# Side-chain changes in a minibinder against a DUF3861 domain-containing protein

The target is a DUF3861 domain-containing protein from Bacteroidota.

Target sequence: MATTVKKGNHYKLSLEQLSVLKEEKRDDNTLELEFSNHDELFEIVEKVKSKKLFNSEEESTEFALGLKLFTEVMLRNKKHPLFEDLRPHIVDFMKKLKSS

Starting binder sequence: SREIRRAFERVFQAAAISAILATDPENLAALIRQWVEHWVGDLGLSRELRRLAERSLRRIERGRTVDEVARLAERWERRTFRILNRED

Structure prediction before any mutation:
């Protein structure tokens, strides 16, 4: 029997620009995003870090968060044509990631 | 049929992608059911395919870990395409 537990994890992602490459000033230097996910994202980050794929834990964190957010949008938008040709290649990528 | 084959490909692709970064087996199972309803739900499946899907979803929904749910989905995928290949 399927059990639907409706507990969402709620997150706020804040990105602040600390410096700029070309010293071109901006009026705004922050991006804030609130979102929900049924998965525990910190647990995912730790799982990816444990694979030791990259030279730093920071790089693993960037990778895990970027990949999770990207794939969630892709899976939420089931019929969006942007993803149709890409989806089987993402499957292959994710399988390689799992076996790493 | 080609339409039924494509529908199941989409279900299993979504399951494989989601499972790698999932942490909650009950949520993963629920998503898989939703994808079946979305992509397969109004297609005319053979009796054999329908019964396999029903059994497989029940097993998936009882899965206790994400890895177990993922393995059950992979087994279901292999059996599904075996049937589809025979029906062609």
């Amino acid at each position: 029997m399927a059990t639907t537990v409706k507990k969402g994890n709620h997150y706020k992602l804040s990105l602040e620009q600390l410096s700029v490459l070309k010293e071109e000033k901006r009026d705004d230097n922050t991006l804030e995003l609130e979102f929900s996910n049924h998965d525990e994202l910190f647990e995912i980050v730790e799982k990816v870090k444990s694979k030791k794929l990259f030279n730093s834990e920071e790089e693993s964190t960037e990778f895990a968060l970027g990949l999770k957010l990207f794939t969630e949008v892709m899976l939420r938008n089931k019929k969006h044509p942007l993803f149709e040709d890409l989806r089987p290649h993402i499957v292959d990528f994710m399988k390689k990631l799992k076996s790493s | 049929s080609r339409e039924i084959r494509r529908a199941f490909e989409r279900v299993f692709q979504a399951a494989a992608i989601s499972a790698i970064l999932a942490t909650d087996p009950e949520n993963l199972a629920a998503l898989i059911r939703q994808w079946v309803e979305h992509w397969v739900g109004d297609l005319g499946l053979s009796r054999e395919l329908r019964r396999l899907a029903e059994r497989s979803l029940r097993r998936i929904e009882r899965g206790r870990t994400v890895d177990e749910v993922a393995r059950l989905a992979e087994r279901w995928e292999r059996r599904t395409f075996r049937i589809l290949n025979r029906e062609d």

All structures and binding effects described here are computed, and none is measured.

## The helices facing target Leu75 and Lys78

Round 1 makes A14K in the binder's first helix, where Ala14 only grazes target Leu75. The predicted result is a large setback from the starting design, which remains the baseline. The variant cannot be placed reliably on the target, perhaps because a charged amine is costly to bury beside a leucine.

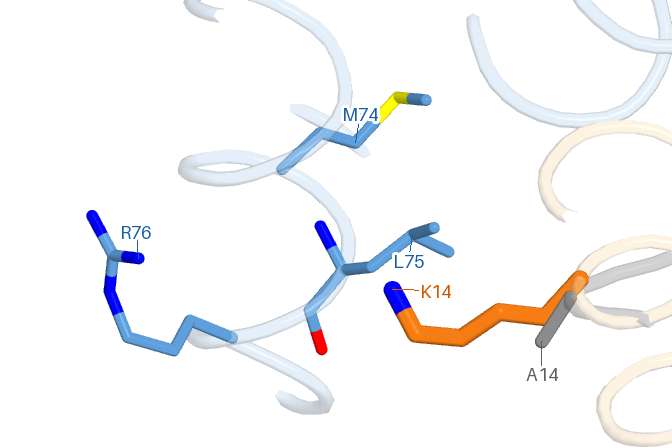
A14K is overlaid on the baseline pose near target Met74, Leu75 and Arg76, with the old side chain gray, the new one orange and target residues blue. These views use one predicted model apiece and draw its polar contacts as dashes; the description keeps to bonds found in a majority of the models.

Round 2 makes W39D in the second helix, where Trp39 rests against target Lys78. Predicted affinity is far higher, and the variant becomes the baseline. Binder Asp39 forms a salt bridge with that lysine, whose charge probably suits a carboxylate better than an aromatic ring. Other contacts shift too, with binder Arg10 settling against target Lys78, Lys79 and Arg87.

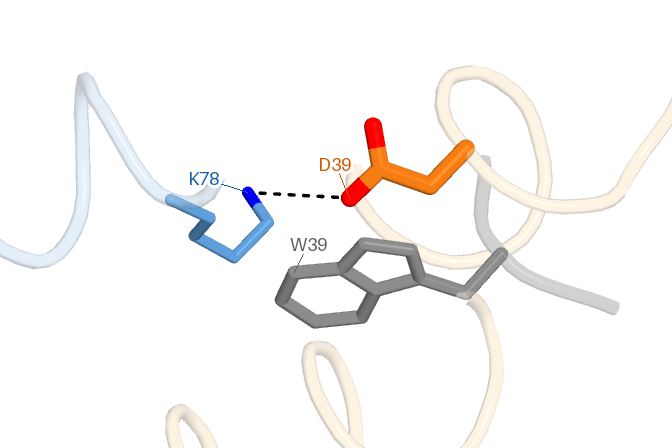
W39D is shown with target Lys78.

Round 3 tests L31F+Q34M in the same helix. Leu31 lies against target His38, while Gln34 has no lasting partner. Modelled binding comes out far weaker than for the baseline, with no dependable pose. The phenyl ring may crowd the histidine, but neither mutation is tested alone.

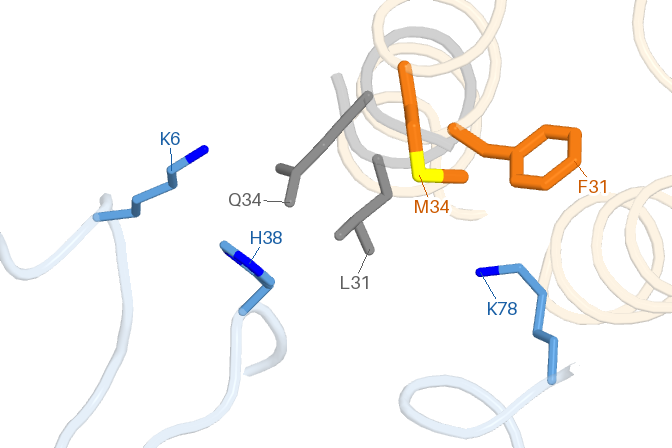
L31F+Q34M is overlaid on the baseline pose near target Lys6, His38 and Lys78.

## The hydrophobic patch and its borders

Round 4 makes Q13A in the first helix. Gln13 hydrogen-bonds to target Arg87 and lies against target Pro88 and Val91. Predicted recognition of the target is poorer than in the baseline. Alanine touches only the arginine, and is presumably too short to replace the packing as well as unable to form the bond.

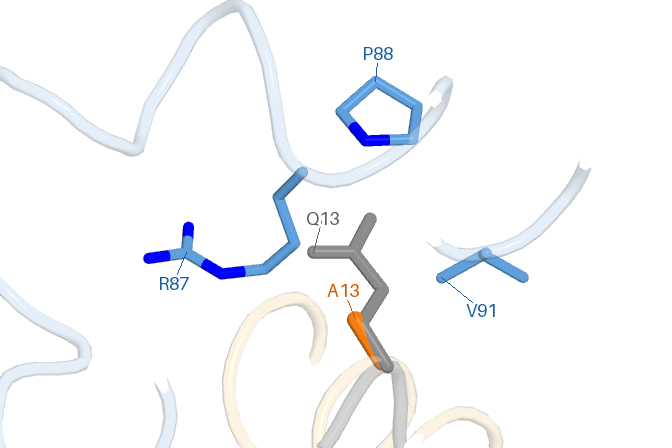
Q13A is shown with target Arg87, Pro88 and Val91.

Round 5 tests I17W+I20M further along this helix. Ile17 nestles among target Thr71, Met74, Leu75, Arg87, Ile90, Val91 and Met94. Ile20 touches target Met94 and Lys98, and its backbone hydrogen-bonds to target Lys47. The prediction amounts to a large setback, and no reliable complex emerges. Tryptophan may overfill this mostly hydrophobic patch, although methionine could share the responsibility.

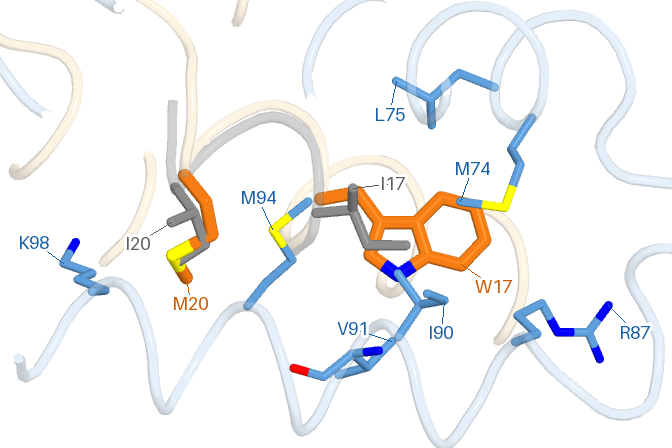
I17W+I20M is shown with target Met74, Leu75, Ile90, Val91, Met94 and Lys98.

Round 6 makes E74D in the fourth helix, where Glu74 just brushes target Lys95. Computed affinity is about the same, and the baseline stands. Aspartate has no persistent target contact, suggesting that this peripheral position contributes little.

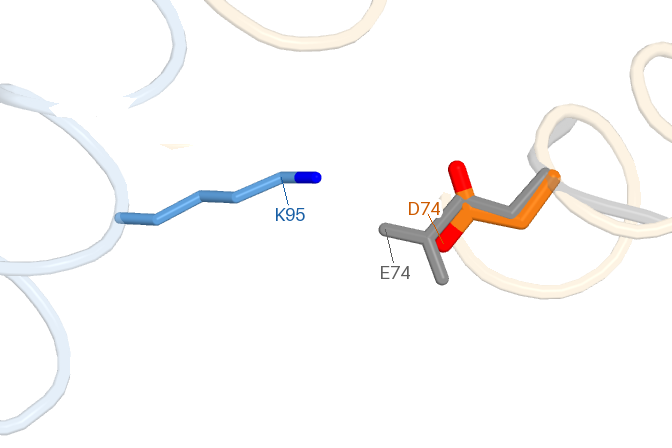
E74D is shown with target Lys95.

Round 7 makes I17Y, replacing the isoleucine at the centre of the hydrophobic patch. Binding is predicted to be weaker than for the baseline. Tyrosine keeps the same neighbours and adds a hydrogen bond to the backbone of target Leu75. Further contacts appear elsewhere, although binder Ile20 loses its bond to target Lys47. The contacts do not readily explain the decline, but a large ring may fit less comfortably than an aliphatic chain.

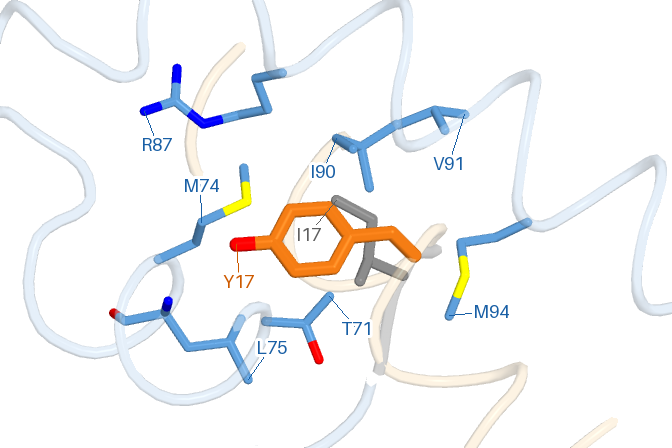
I17Y is shown with target Thr71, Met74, Leu75, Arg87, Ile90, Val91 and Met94.

Round 8 makes T23H in the loop after the first helix, where the Thr23 backbone hydrogen-bonds to target Asp39. Modelled recognition is poorer than in the baseline. Histidine touches that aspartate without the bond, and binder Trp35 loses contact with target Leu75. The bulkier side chain may keep the loop from seating properly.

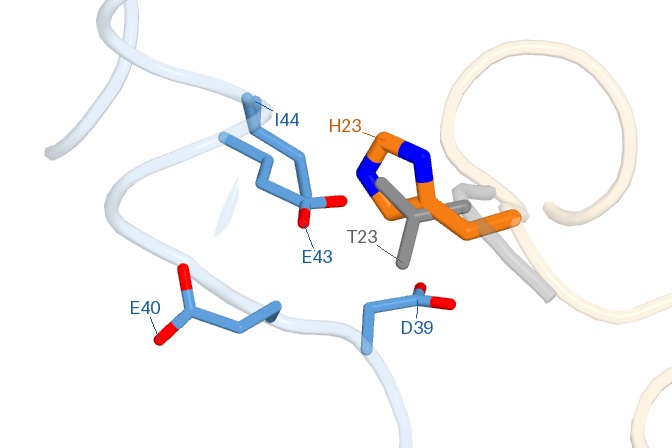
T23H is shown with target Asp39, Glu40, Glu43 and Ile44.

Round 9 makes I20V, removing one carbon from the side chain that meets target Met94 and Lys98. This is a predicted improvement, and Val20 joins Asp39 in the baseline binder. Valine keeps both contacts and the backbone bond to target Lys47, while binder Leu21 loses contact with target Lys68. No new interaction accounts for the gain, though the smaller residue may fit with less strain.

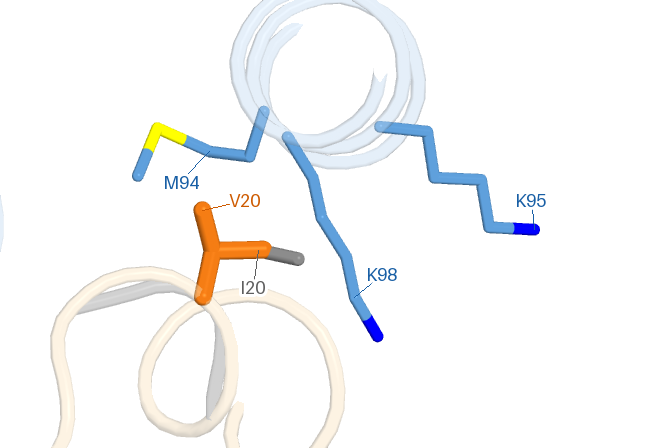
I20V is shown with target Met94, Lys95 and Lys98.

## Along the first helix and into the loop

Round 10 tests R6W+L21N. Arg6 has no stable partner in the baseline, whereas Leu21 sits against target Ile44, Leu67 and Met94. Predicted affinity is lower. Trp6 also stays unengaged, Asn21 retains only target Ile44, and binder Val20 and Thr23 lose their backbone bonds to the target. A short polar residue on a nonpolar surface is the likelier cause, but the pair leaves this unproven.

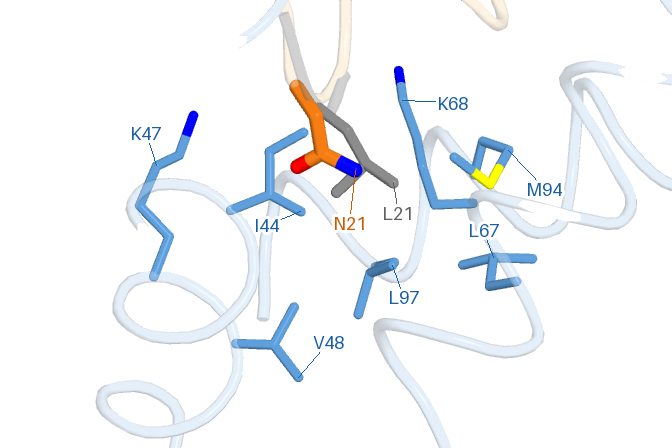
L21N is shown with target Ile44, Leu67, Lys68 and Met94.

Round 11 makes Q13M, replacing the glutamine that hydrogen-bonds to target Arg87 and touches target Pro88 and Val91. Computed binding comes out far weaker than for the baseline. Methionine preserves the packing but lacks the bond, and binder Arg10 loses its salt bridge to target Glu84 and its packing against target Arg87. Together with Q13A, this suggests that the polar amide matters beyond the space it fills.

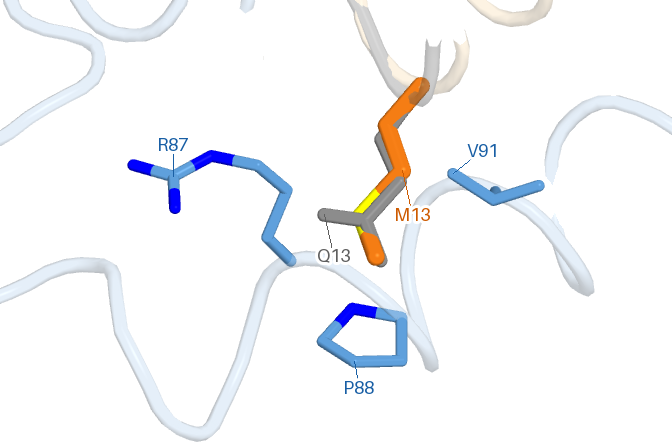
Q13M is shown with target Arg87, Pro88 and Val91.

Round 12 tests R10H+V20I. Arg10 pairs with target Glu84 and, despite their like charge, lies along target Lys78, Lys79 and Arg87. Val20 touches target Met94 and Lys98. Predicted recognition is far poorer than in the baseline. His10 makes only a hydrogen bond to the glutamate, Ile20 keeps valine's contacts, and binder Gln13 loses its bond to target Arg87. Undoing round 9 should explain part of the loss, and histidine's shorter reach plausibly adds to it.

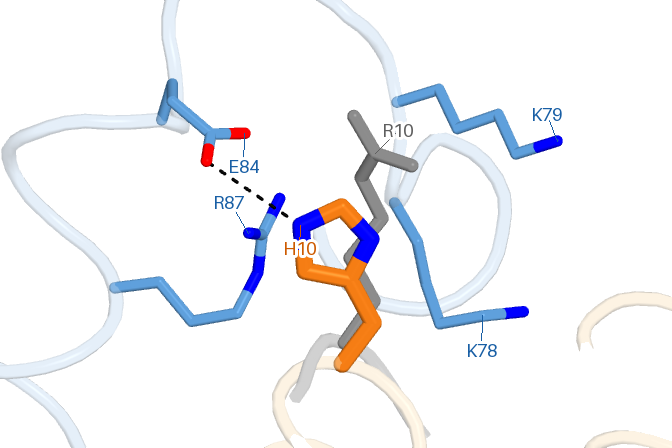
R10H is shown with target Lys78, Lys79, Glu84 and Arg87.

Round 13 makes L21F at the leucine facing target Ile44, Leu67 and Met94. The change is predicted to be roughly neutral, so the baseline keeps leucine. Phenylalanine holds those contacts and adds target Lys68, while binder Thr23 loses its bond to target Asp39 and binder Trp35 parts from target Leu75. The site appears to tolerate a larger hydrophobic residue without rewarding it.

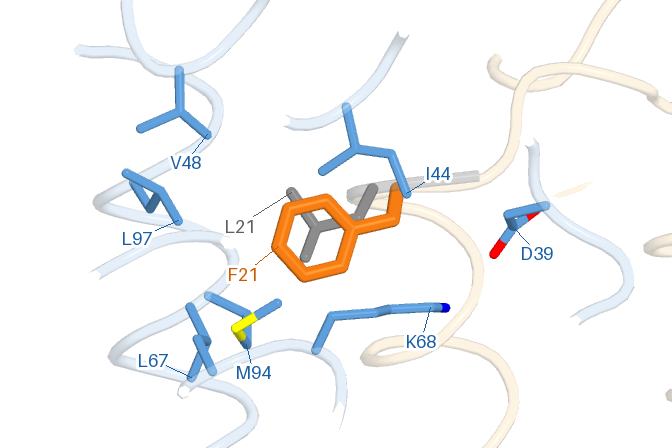
L21F is shown with target Ile44, Val48, Leu67, Lys68, Met94 and Leu97.

Round 14 tests R10E+T23N. Arg10 forms its salt bridge with target Glu84, while Thr23 hydrogen-bonds to target Asp39 and Glu40 and touches target Glu43. Modelled affinity is far lower than the baseline's, and no trustworthy pose is found. Binder Glu10 might repel target Glu84, or asparagine might unsettle the loop, but their effects cannot be separated.

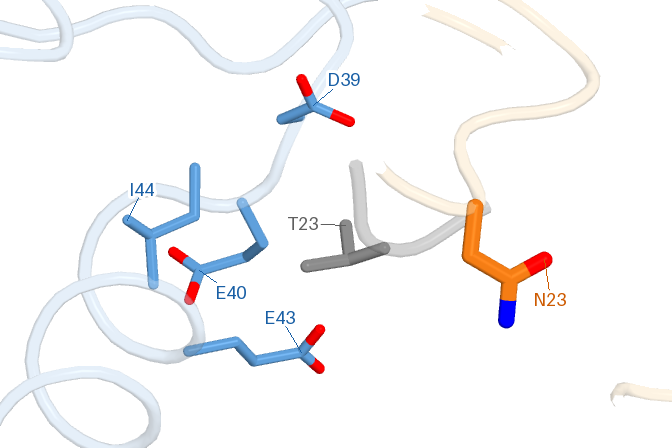
T23N is overlaid on the baseline pose near target Asp39, Glu40, Glu43 and Ile44.

## Around the target's lysine loop

Round 15 makes D39L, replacing the binder aspartate paired with target Lys78. Predicted binding comes out far weaker than for the baseline. Leucine touches target Lys78 and Lys79 but cannot form a salt bridge, and binder Arg10 no longer rests against target Lys78 or Arg87. Since both tryptophan and leucine fall well behind aspartate, negative charge is probably what this position needs.

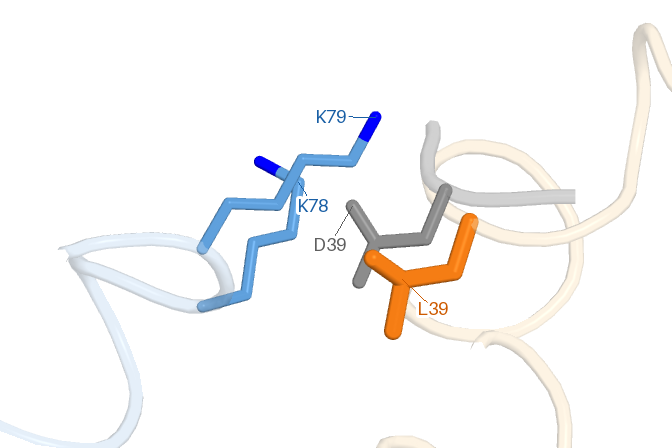
D39L is shown with target Lys78 and Lys79.

Round 16 tests A14L+H38E. In the baseline, Ala14 touches target Leu75, and binder His38 in the second helix has no consistent partner. Computed recognition improves, and both mutations are kept. Leu14 reaches target Leu75, Lys78 and Arg87, while Glu38 forms a salt bridge with the same lysine. Among other shifts, binder Leu21 regains target Lys68, and binder Val20 loses its bond to target Lys47. Added packing, charge pairing or both could explain the gain. That leucine fits suggests that lysine's difficulty in round 1 lies more in charge than in bulk.

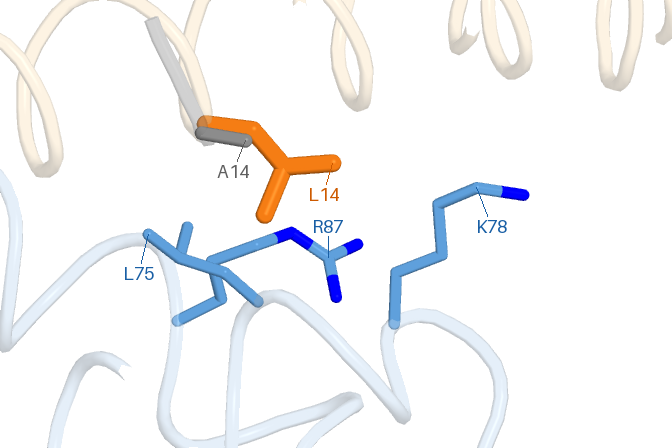
A14L is shown with target Leu75, Lys78 and Arg87.

## The interface as a whole

The best design in the series carries A14L+I20V+H38E+W39D and is predicted, with a confidently modelled interface, to bind far better than the starting design.

Final binder sequence: SREIRRAFERVFQLAAISAVLATDPENLAALIRQWVEEDVGDLGLSRELRRLAERSLRRIERGRTVDEVARLAERWERRTFRILNRED

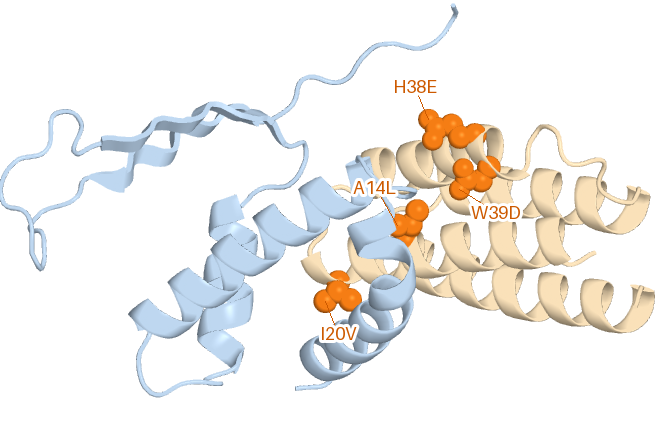
The final complex shows the target in pale blue and the binder in pale orange, with side chains that differ from the start as orange spheres.

The predictions favor a binder whose first helix presents a hydrophobic face, with isoleucine at 17, compact valine at 20, and leucine or phenylalanine at 21. Polar residues flank this face: a long arginine at 10, glutamine at 13 bonding to target Arg87, and threonine at 23 against the target's acidic loop. On the second helix, the clearest preference is aspartate at 39, opposite target Lys78. Leucine at 14 and glutamate at 38 are favored as a pair.

The predictions disfavor lysine at binder position 14, tyrosine at 17, histidine at 23, and nonpolar residues at 13 or 39. Replacing Arg10, or placing tryptophan at 17, asparagine at 21 or 23, or phenylalanine at 31, also looks unfavorable, although that evidence comes only from paired mutations.